Biochemist: The target is a co-chaperone DjlA N-terminal domain-containing protein from unclassified Acidobacteriota.

Target sequence: MASTRKKNTTRRATSAGRGARPRVLTVDQAIIAVLIGSMMANDHVSAEESERAHHVTWSMRRFRRRSGDTVGRLIGRVRERIVVEGPAAVVQQASKVIPAAMRPSVLAVAADLVLVDGTLQRQERQFLSELARQLKIAPALALQILKIVAIKNAI

Starting minibinder: SKEFSEKERGGLKTPEVRELYKRMNEIQDKLNKISDEEEKRELAEEAVEVLKKFKDAGNKFLFKLLLIVMVMQLSGFFPFPEEFFKELL

The predicted pose of the binder on its target:
Amino acid sequence: MASTRKKNTTRRATSAGRGARPRVLTVDQAIIAVLIGSMMANDHVSAEESERAHHVTWSMRRFRRRSGDTVGRLIGRVRERIVVEGPAAVVQQASKVIPAAMRPSVLAVAADLVLVDGTLQRQERQFLSELARQLKIAPALALQILKIVAIKNAI
Amino acid sequence: SKEFSEKERGGLKTPEVRELYKRMNEIQDKLNKISDEEEKRELAEEAVEVLKKFKDAGNKFLFKLLLIVMVMQLSGFFPFPEEFFKELL
Repeated sequence: MASTRKKNTTRRATSAGRGARPRVLTVDQAIIAVLIGSMMANDHVSAEESERAHHVTWSMRRFRRRSGDTVGRLIGRVRERIVVEGPAAVVQQASKVIPAAMRPSVLAVAADLVLVDGTLQRQERQFLSELARQLKIAPALALQILKIVAIKNAI
Repeated sequence: SKEFSEKERGGLKTPEVRELYKRMNEIQDKLNKISDEEEKRELAEEAVEVLKKFKDAGNKFLFKLLLIVMVMQLSGFFPFPEEFFKELL
């Protein structure tokens, strides 16, 4: 991809930012925030989680045909928000922005990331339960999504 | 057993950590713009060395966050470089 005119500019909104409200996430930023937040749901790092993060990000219909520059910029902006506000707060903001039609898909992708071997740790279960609530997904549908993803990831 | 605390997230408090964070961001921005696979590989190797420094300094939050971001970034340009990350994990 040859989109090369982007400046590497660090912006600081410190003068206007005392008590400032965070800017509203775009839909693409919100999706990325949920992906990163899902992986931040526990305090361990594994090669398998890293490999899954790789495949999920670039296999999504939303991102797979985007340039590396475009997706990288989304990731970088979400990283900055997470450093300042923490992953839980940013995921909560993301849940408000994600369109209703996408919310079941977003839950499924988040579940795919945390259900690495078809099982859930306590922290990951708590994360997915809260995400489903914030996305306002009907409990019966949320349970069905989690069950199917667990079945898929067991092998 | 929970999300990273505010103390853990405040890992940018020393000049050394702030410089490493700045360097990591510069690498990630360059990876967005480079099409040459050899150049990408060299930057990815430098990123791994920076991540080792975060791990050695005990900055678990930044280490995990920056590793995740790096993994997502590299995935968009070439096959997942598992060999580069074996030393980190």

Structural biologist: All structures and outcomes here are computed, not measured.

Biochemist: In the binder, Phe4 touches target Met40, Tyr21 hydrogen-bonds to target Arg79 and Glu80, and Leu65 packs against target Met40, Arg79 and Ile82. Tell me if p.Phe4Asp + p.Tyr21Phe + p.Leu65Val compromises binding.

Structural biologist: Yes, predicted binding is compromised, so the start remains the working design. Asp4 loses contact, Phe21 lacks the hydrogen-bonding hydroxyl, and the shorter Val65 reaches only Met40. Any of these could contribute.

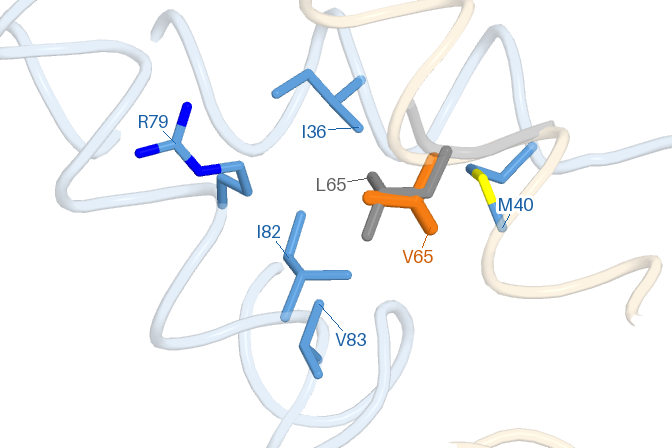
The p.Leu65Val site near target Met40, Arg79 and Ile82, with the old side chain gray, the new one orange and target residues blue. In every panel, a dashed line is a polar contact in that particular model; only those that persist from model to model count as bonds in the text.

Biochemist: Binder Asn32 touches target Asp69 and Gly72, Lys64 hydrogen-bonds to the target backbone at Met39, Asn42 and His44, and Val71 meets target Ser50 and His54. Is p.Asn32Lys + p.Lys64Ile + p.Val71His stronger or weaker?

Structural biologist: Much weaker in the prediction, and we drop it. No reliable pose emerges, so I can't describe new contacts. Isoleucine cannot make lysine's side-chain hydrogen bonds, which is one possible cause.

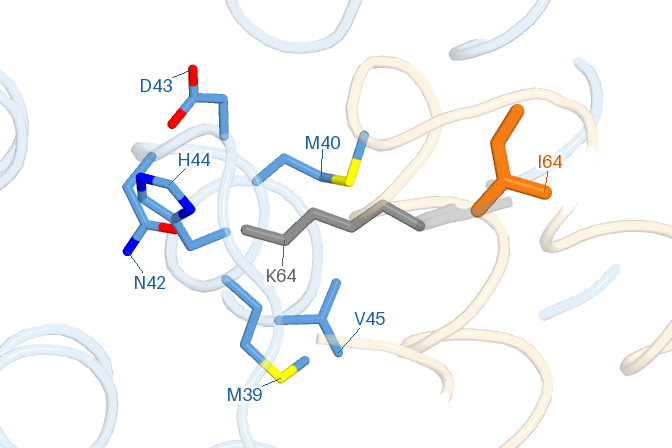
The p.Lys64Ile site, overlaid on the earlier pose, near target Met39, Asn42 and His44.

Biochemist: On the binder's fourth helix, Ile68 touches target Ile36, Met39 and Met40, Val69 meets target Ile75 and Arg79, and Gly76 grazes target Trp58. Does p.Ile68Val + p.Val69Ile + p.Gly76Arg cost us anything?

Structural biologist: No cost; predicted binding holds, but without a gain we keep the working design. Val68 retains its partners, Ile69 adds Ile36, and Arg76 lies against Trp58. This greasy patch seems to tolerate small aliphatic swaps.

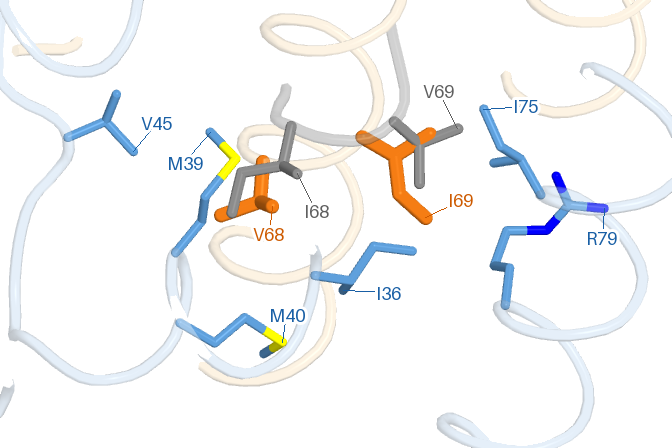
The p.Ile68Val and p.Val69Ile sites near target Ile36, Met39, Met40 and Ile75.

Biochemist: Binder Asn25 hydrogen-bonds to target Arg79 and Glu80, Val69 meets target Ile75 and Arg79, and Glu82 has no stable partner. What does p.Asn25Asp + p.Val69Trp + p.Glu82Asp do to affinity?

Structural biologist: It lowers predicted affinity sharply and is discarded. Asp25 forms a salt bridge with Arg79 but sits near the like-charged Glu80. Trp69 loses Ile75, suggesting that its ring is too bulky here.

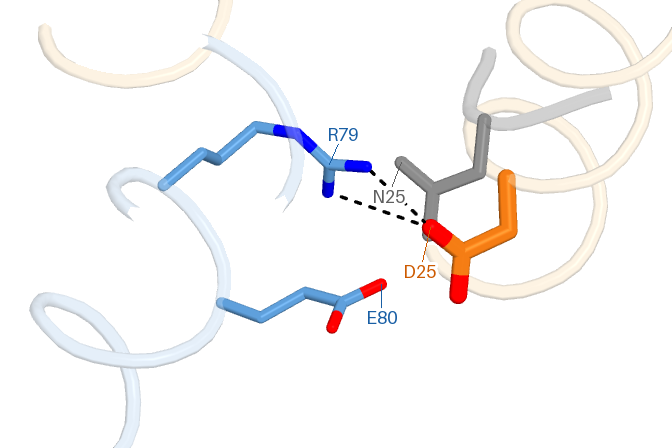
The p.Asn25Asp site beside target Arg79 and Glu80.

Biochemist: Binder Glu3 touches target Ala88, Glu87 has no lasting contact, and the terminal Leu89 covers target Val45, Ser46 and Ala47. Tell me if p.Glu3Ser + p.Glu87Asp + p.Leu89Phe compromises binding.

Structural biologist: No, modelled binding is intact, and the working design stands. Phe89 keeps those partners and adds Ser50, while Ser3 and Asp87 contribute little contact. There is apparently room for a larger hydrophobe at the tail.

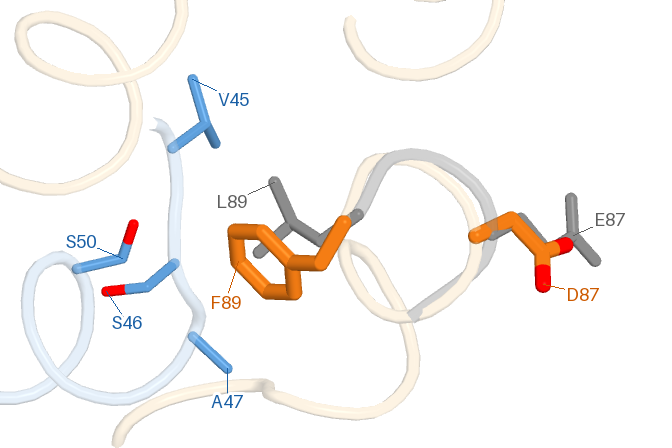
The p.Leu89Phe and p.Glu87Asp sites, with target Val45, Ser46, Ala47 and Ser50.

Biochemist: Binder Ser1 brushes target Asp43 and Gln123, Asp29 has no firm contact, and Leu65 sits against target Met40, Arg79 and Ile82. Pick the word for p.Ser1Pro + p.Asp29Glu + p.Leu65Lys: stronger or weaker?

Structural biologist: Weaker, by a large computed margin, so we leave it. The binder shifts, and Lys65 hardly reaches Met40. A positive charge probably suits neither that hydrophobic surface nor the neighboring Arg79.

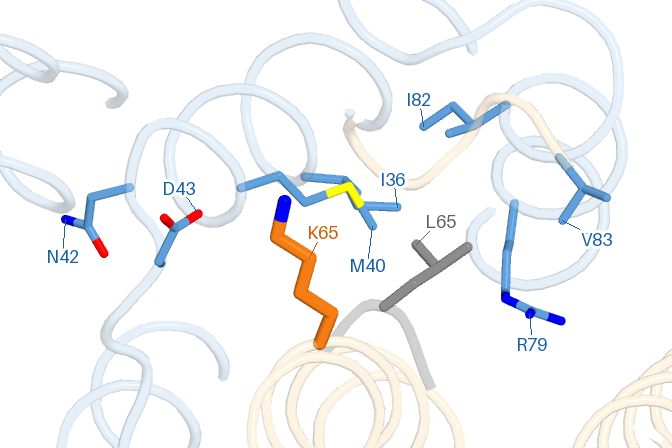
The p.Leu65Lys site near target Met40, Arg79 and Ile82.

Biochemist: Binder Tyr21 engages target Arg79, Glu80 and Val83, Lys33 grazes target Asp69, and Leu67 touches target Val45. Does p.Tyr21Ala + p.Lys33Asp + p.Leu67Met cost us binding?

Structural biologist: Yes, much predicted binding is lost, and none is kept. Met67 still touches Val45, but Ala21 loses the tyrosine's contacts and Asp33 brings negative charge near Asp69. Both lost packing and repulsion are plausible causes.

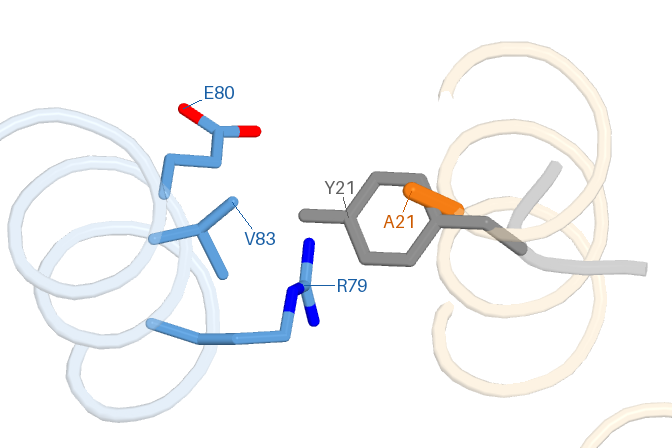
The p.Tyr21Ala site near target Arg79, Glu80 and Val83.

Biochemist: Binder Met72 nestles among target Ile32, Leu35, Ile36, Thr57 and Ile75. Val69 also meets target Ile75, and Leu89 covers target Val45 through Ala47. What does p.Val69Leu + p.Met72Tyr + p.Leu89Thr do to affinity?

Structural biologist: It lowers computed affinity, so we pass. Leu69 adds Ile36. Tyr72 hydrogen-bonds to Thr57 but loses Ile32 and Leu35, and Thr89 keeps only Val45. Flexible methionine may fit that pocket better, though the shortened tail side chain could matter too.

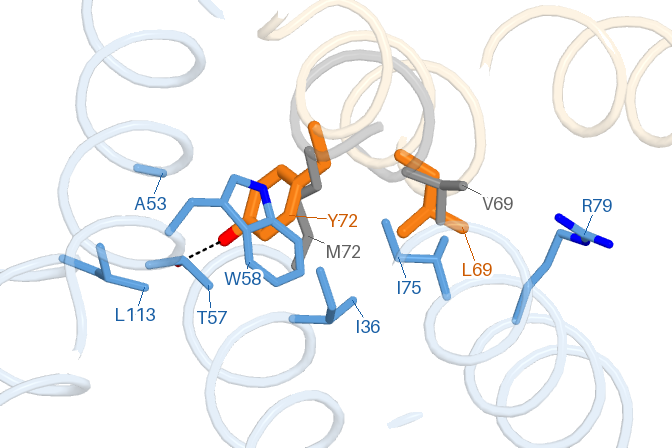
The p.Met72Tyr and p.Val69Leu sites near target Ile36, Thr57, Trp58 and Ile75.

Biochemist: Binder Ser1 skims target Asp43 and Gln123, Asn25 bonds to target Arg79 and Glu80, and Phe80 rests on target Ser50, Glu51 and His54. Tell me if p.Ser1Asp + p.Asn25Asp + p.Phe80Val compromises binding.

Structural biologist: No, predicted binding is intact, though we adopt nothing. Asp1 and Val80 make no stable contact, so Phe80 looks dispensable. Asp25 again pairs with Arg79 near Glu80, which points suspicion toward Trp69 in the earlier variant.

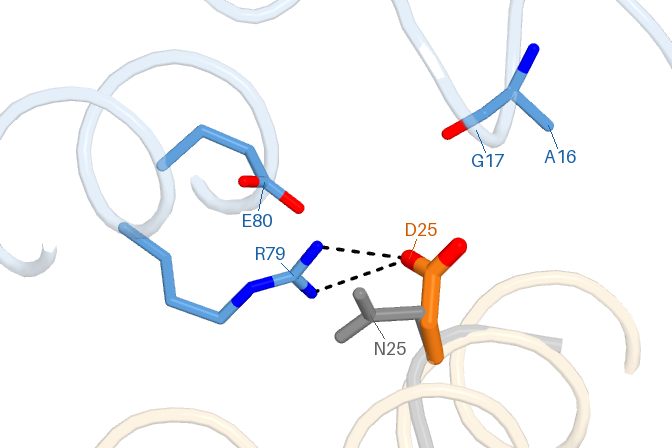
The p.Asn25Asp site with target Arg79 and Glu80.

Biochemist: Binder Gln28 hydrogen-bonds to target Arg79, Leu65 meets target Met40, Arg79 and Ile82, and Val71 touches target Ser50 and His54. Is p.Gln28Ile + p.Leu65Phe + p.Val71Gln stronger or weaker?

Structural biologist: Weaker in the model, and not kept. Ile28 loses the hydrogen bond, while Gln71 gains one to Ser50 but leaves His54. Phe65 adds Ile36 and Val83, yet the pose moves, perhaps to accommodate its ring.

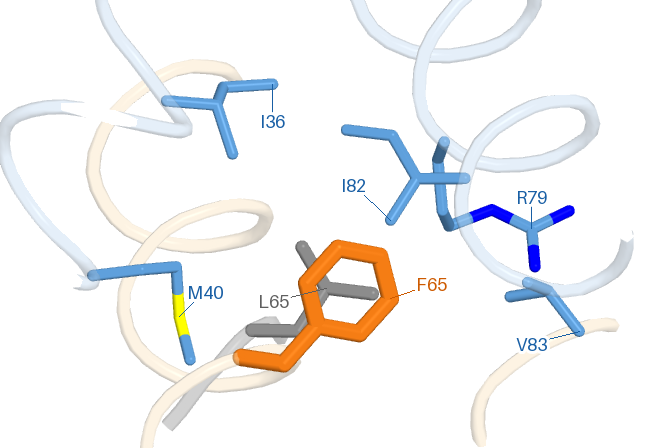
The p.Leu65Phe site near target Ile36, Met40, Ile82 and Val83.

Biochemist: Binder Lys64 bonds to the backbone around target Asn42, Leu65 lies beside target Met40, and Phe80 rests on target His54. Does p.Lys64Phe + p.Leu65Phe + p.Phe80Asn cost us anything?

Structural biologist: Yes, predicted binding is lost, so the working design stays. Phe64 packs along the loop without hydrogen bonds, Phe65 adds Val83, and Asn80 loses contact. Extra packing apparently cannot replace polar bonds to that loop.

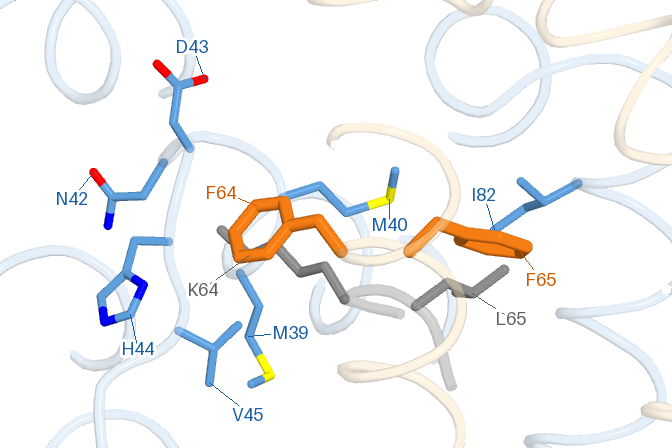
The p.Lys64Phe and p.Leu65Phe sites near target Met40, Asn42, His44 and Ile82.

Biochemist: Binder Phe4 touches target Met40, Lys7 has no regular partner, and Gln28 hydrogen-bonds to target Arg79. What does p.Phe4Arg + p.Lys7Gln + p.Gln28Glu do to affinity?

Structural biologist: It raises predicted affinity, and this becomes the working design. Glu28 makes a salt bridge with Arg79, while Arg4 and Gln7 have no stable contacts. Charge pairing is the likeliest explanation, although the variant doesn't isolate it.

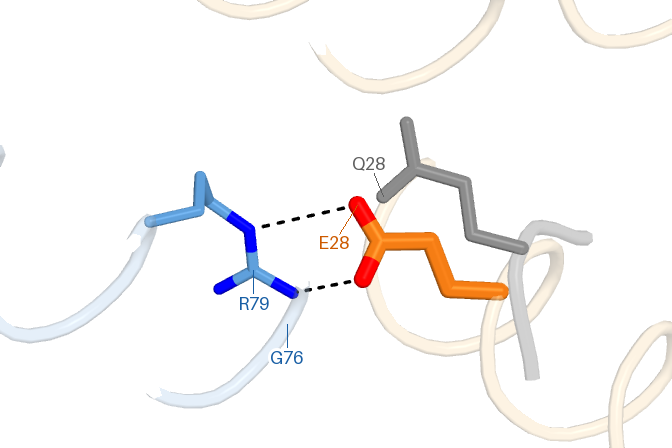
The p.Gln28Glu site near target Gly76 and Arg79.

Biochemist: Binder Phe63 has no steady partner, Lys64 bonds to the backbone of target Met39, Asn42 and His44, and Ile68 touches target Met39 and Met40. Tell me if p.Phe63Val + p.Lys64Arg + p.Ile68Met compromises binding.

Structural biologist: Yes, severely in the prediction, so we discard it. The binder moves, Met68 adds Val45, and Arg64 keeps a backbone bond only to Asn42. Positive charge alone seems insufficient; the broad guanidinium may fit poorly.

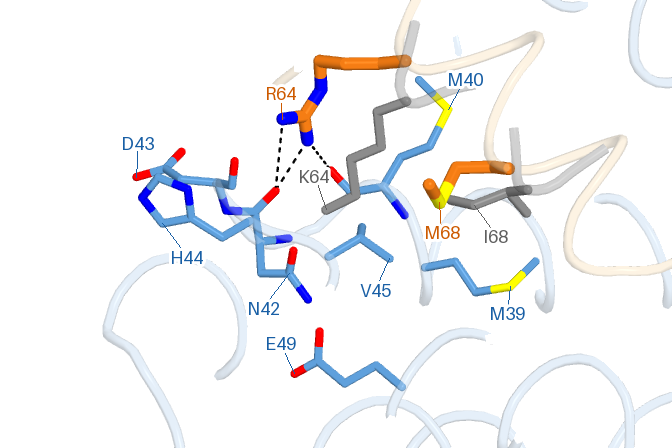
The p.Lys64Arg and p.Ile68Met sites near target Met39, Met40, Asn42 and Val45.

Biochemist: Binder Gln7 and Phe63 lack stable contacts, while Lys64 holds the target's Asn42 loop. Pick the word for p.Gln7Tyr + p.Phe63Trp + p.Lys64Phe: stronger or weaker?

Structural biologist: Far weaker, as computed, and not carried forward. Tyr7 reaches target Val83 and Trp63 finds no partner. Phe64 again packs without hydrogen bonding, reinforcing the idea that this loop needs a donor.

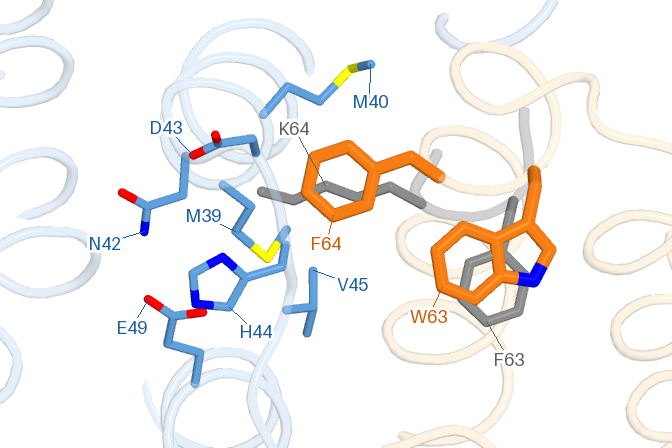
The p.Lys64Phe and p.Phe63Trp sites, with target Met40, Asn42 and Val45.

Biochemist: Binder Glu28 pairs with target Arg79, Phe61 touches target Met40 and Pro87, and Leu65 meets target Met40, Arg79 and Ile82. Does p.Glu28Gln + p.Phe61Gln + p.Leu65Met cost us binding?

Structural biologist: Yes, the predicted loss is large, and we keep the working design. The salt bridge reverts to a hydrogen bond, Gln61 only brushes Met40, and Met65 loses Ile82. Weaker charge pairing and thinner hydrophobic cover may both contribute.

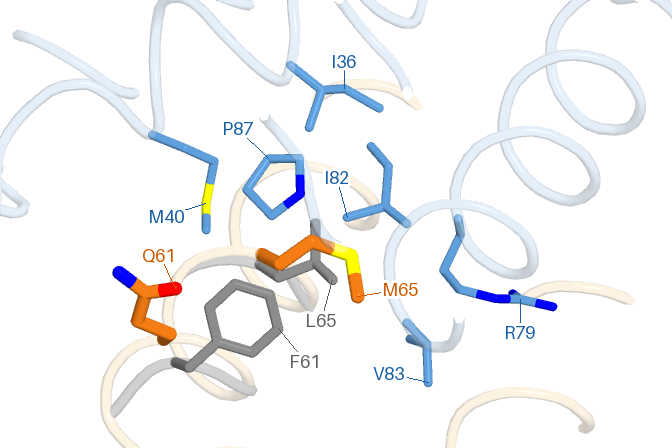
The p.Leu65Met and p.Phe61Gln sites near target Met40, Ile82 and Pro87.

Biochemist: Binder Glu6 grazes target Val83, Glu28 pairs with target Arg79, and Lys64 bonds to the target's Asn42 loop. What does p.Glu6Asp + p.Glu28Asp + p.Lys64Asn do to affinity?

Structural biologist: Nothing meaningful; modelled affinity holds steady, as does the working design. Asp6 loses contact, Asp28 keeps the salt bridge, and Asn64 hydrogen-bonds to the backbone of target Asp43. A compact, neutral donor can apparently stand in for lysine.

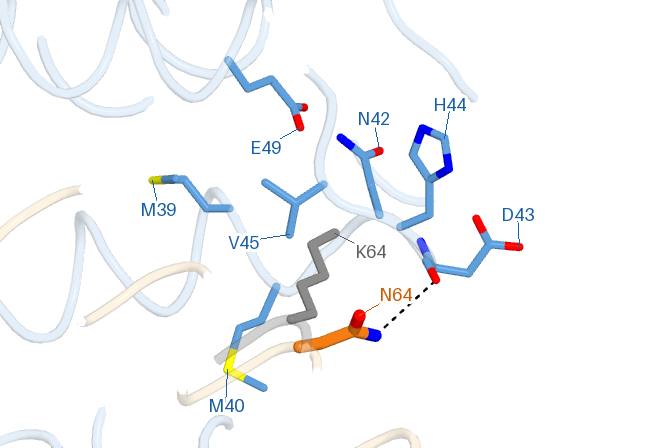
The p.Lys64Asn site near target Asn42, Asp43 and His44.

Biochemist: Binder Asn25 hydrogen-bonds to target Arg79, Lys33 has no firm contact, and Gly76 skims target Trp58. Tell me if p.Asn25Val + p.Lys33Ser + p.Gly76Phe compromises binding.

Structural biologist: It doesn't; it strengthens predicted binding and becomes the working design. Val25 gives up the hydrogen bond and Ser33 stays unengaged, but Phe76 packs against target Thr57, Gly68 and Val71. The ring probably covers surface that glycine leaves bare, though the credit cannot be separated.

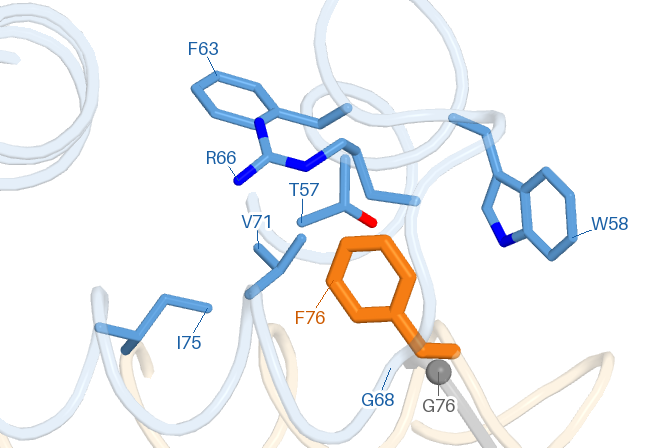
The p.Gly76Phe site near target Thr57, Trp58, Gly68 and Val71.

Biochemist: Which design comes out best overall?

Structural biologist: That one, which carries p.Phe4Arg + p.Lys7Gln + p.Asn25Val + p.Gln28Glu + p.Lys33Ser + p.Gly76Phe. It is predicted to bind better than the start, with a confidently modelled interface.

Final sequence: SKERSEQERGGLKTPEVRELYKRMVEIEDKLNSISDEEEKRELAEEAVEVLKKFKDAGNKFLFKLLLIVMVMQLSFFFPFPEEFFKELL

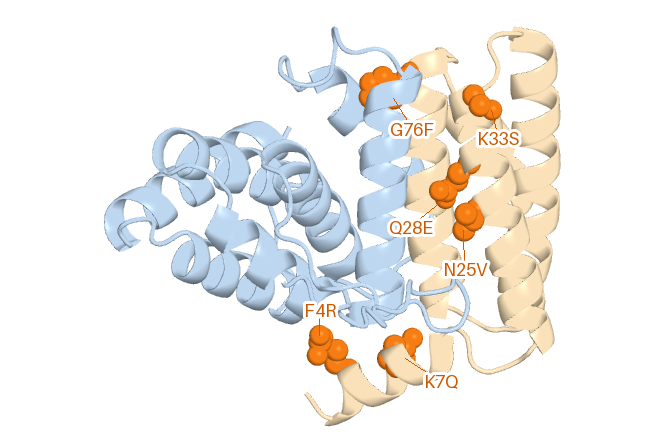
The final complex, with the target pale blue, the binder pale orange and side chains that differ from the start as orange spheres.

Biochemist: What does this target want from a binder?

Structural biologist: The predictions favor a hydrophobic fourth helix against target Ile36, Met39, Met40, Ile75 and Ile82. On the binder, that means Phe61, Leu65, small branched side chains at 68 and 69, and Met72, with Phe76 extending the packing and a sizable hydrophobe at 89.

Around that core, they favor an acid at binder position 28 and tyrosine at 21, both facing target Arg79, and lysine or asparagine at 64 to hydrogen-bond with the target's loop backbone.

Since substitutions come in groups, the cautions are inferences. The predictions argue against replacing Leu65, especially with a charge, against large rings at 69 or 72, against hydrophobes or arginine at 64, and against stripping Tyr21 of its ring or hydroxyl.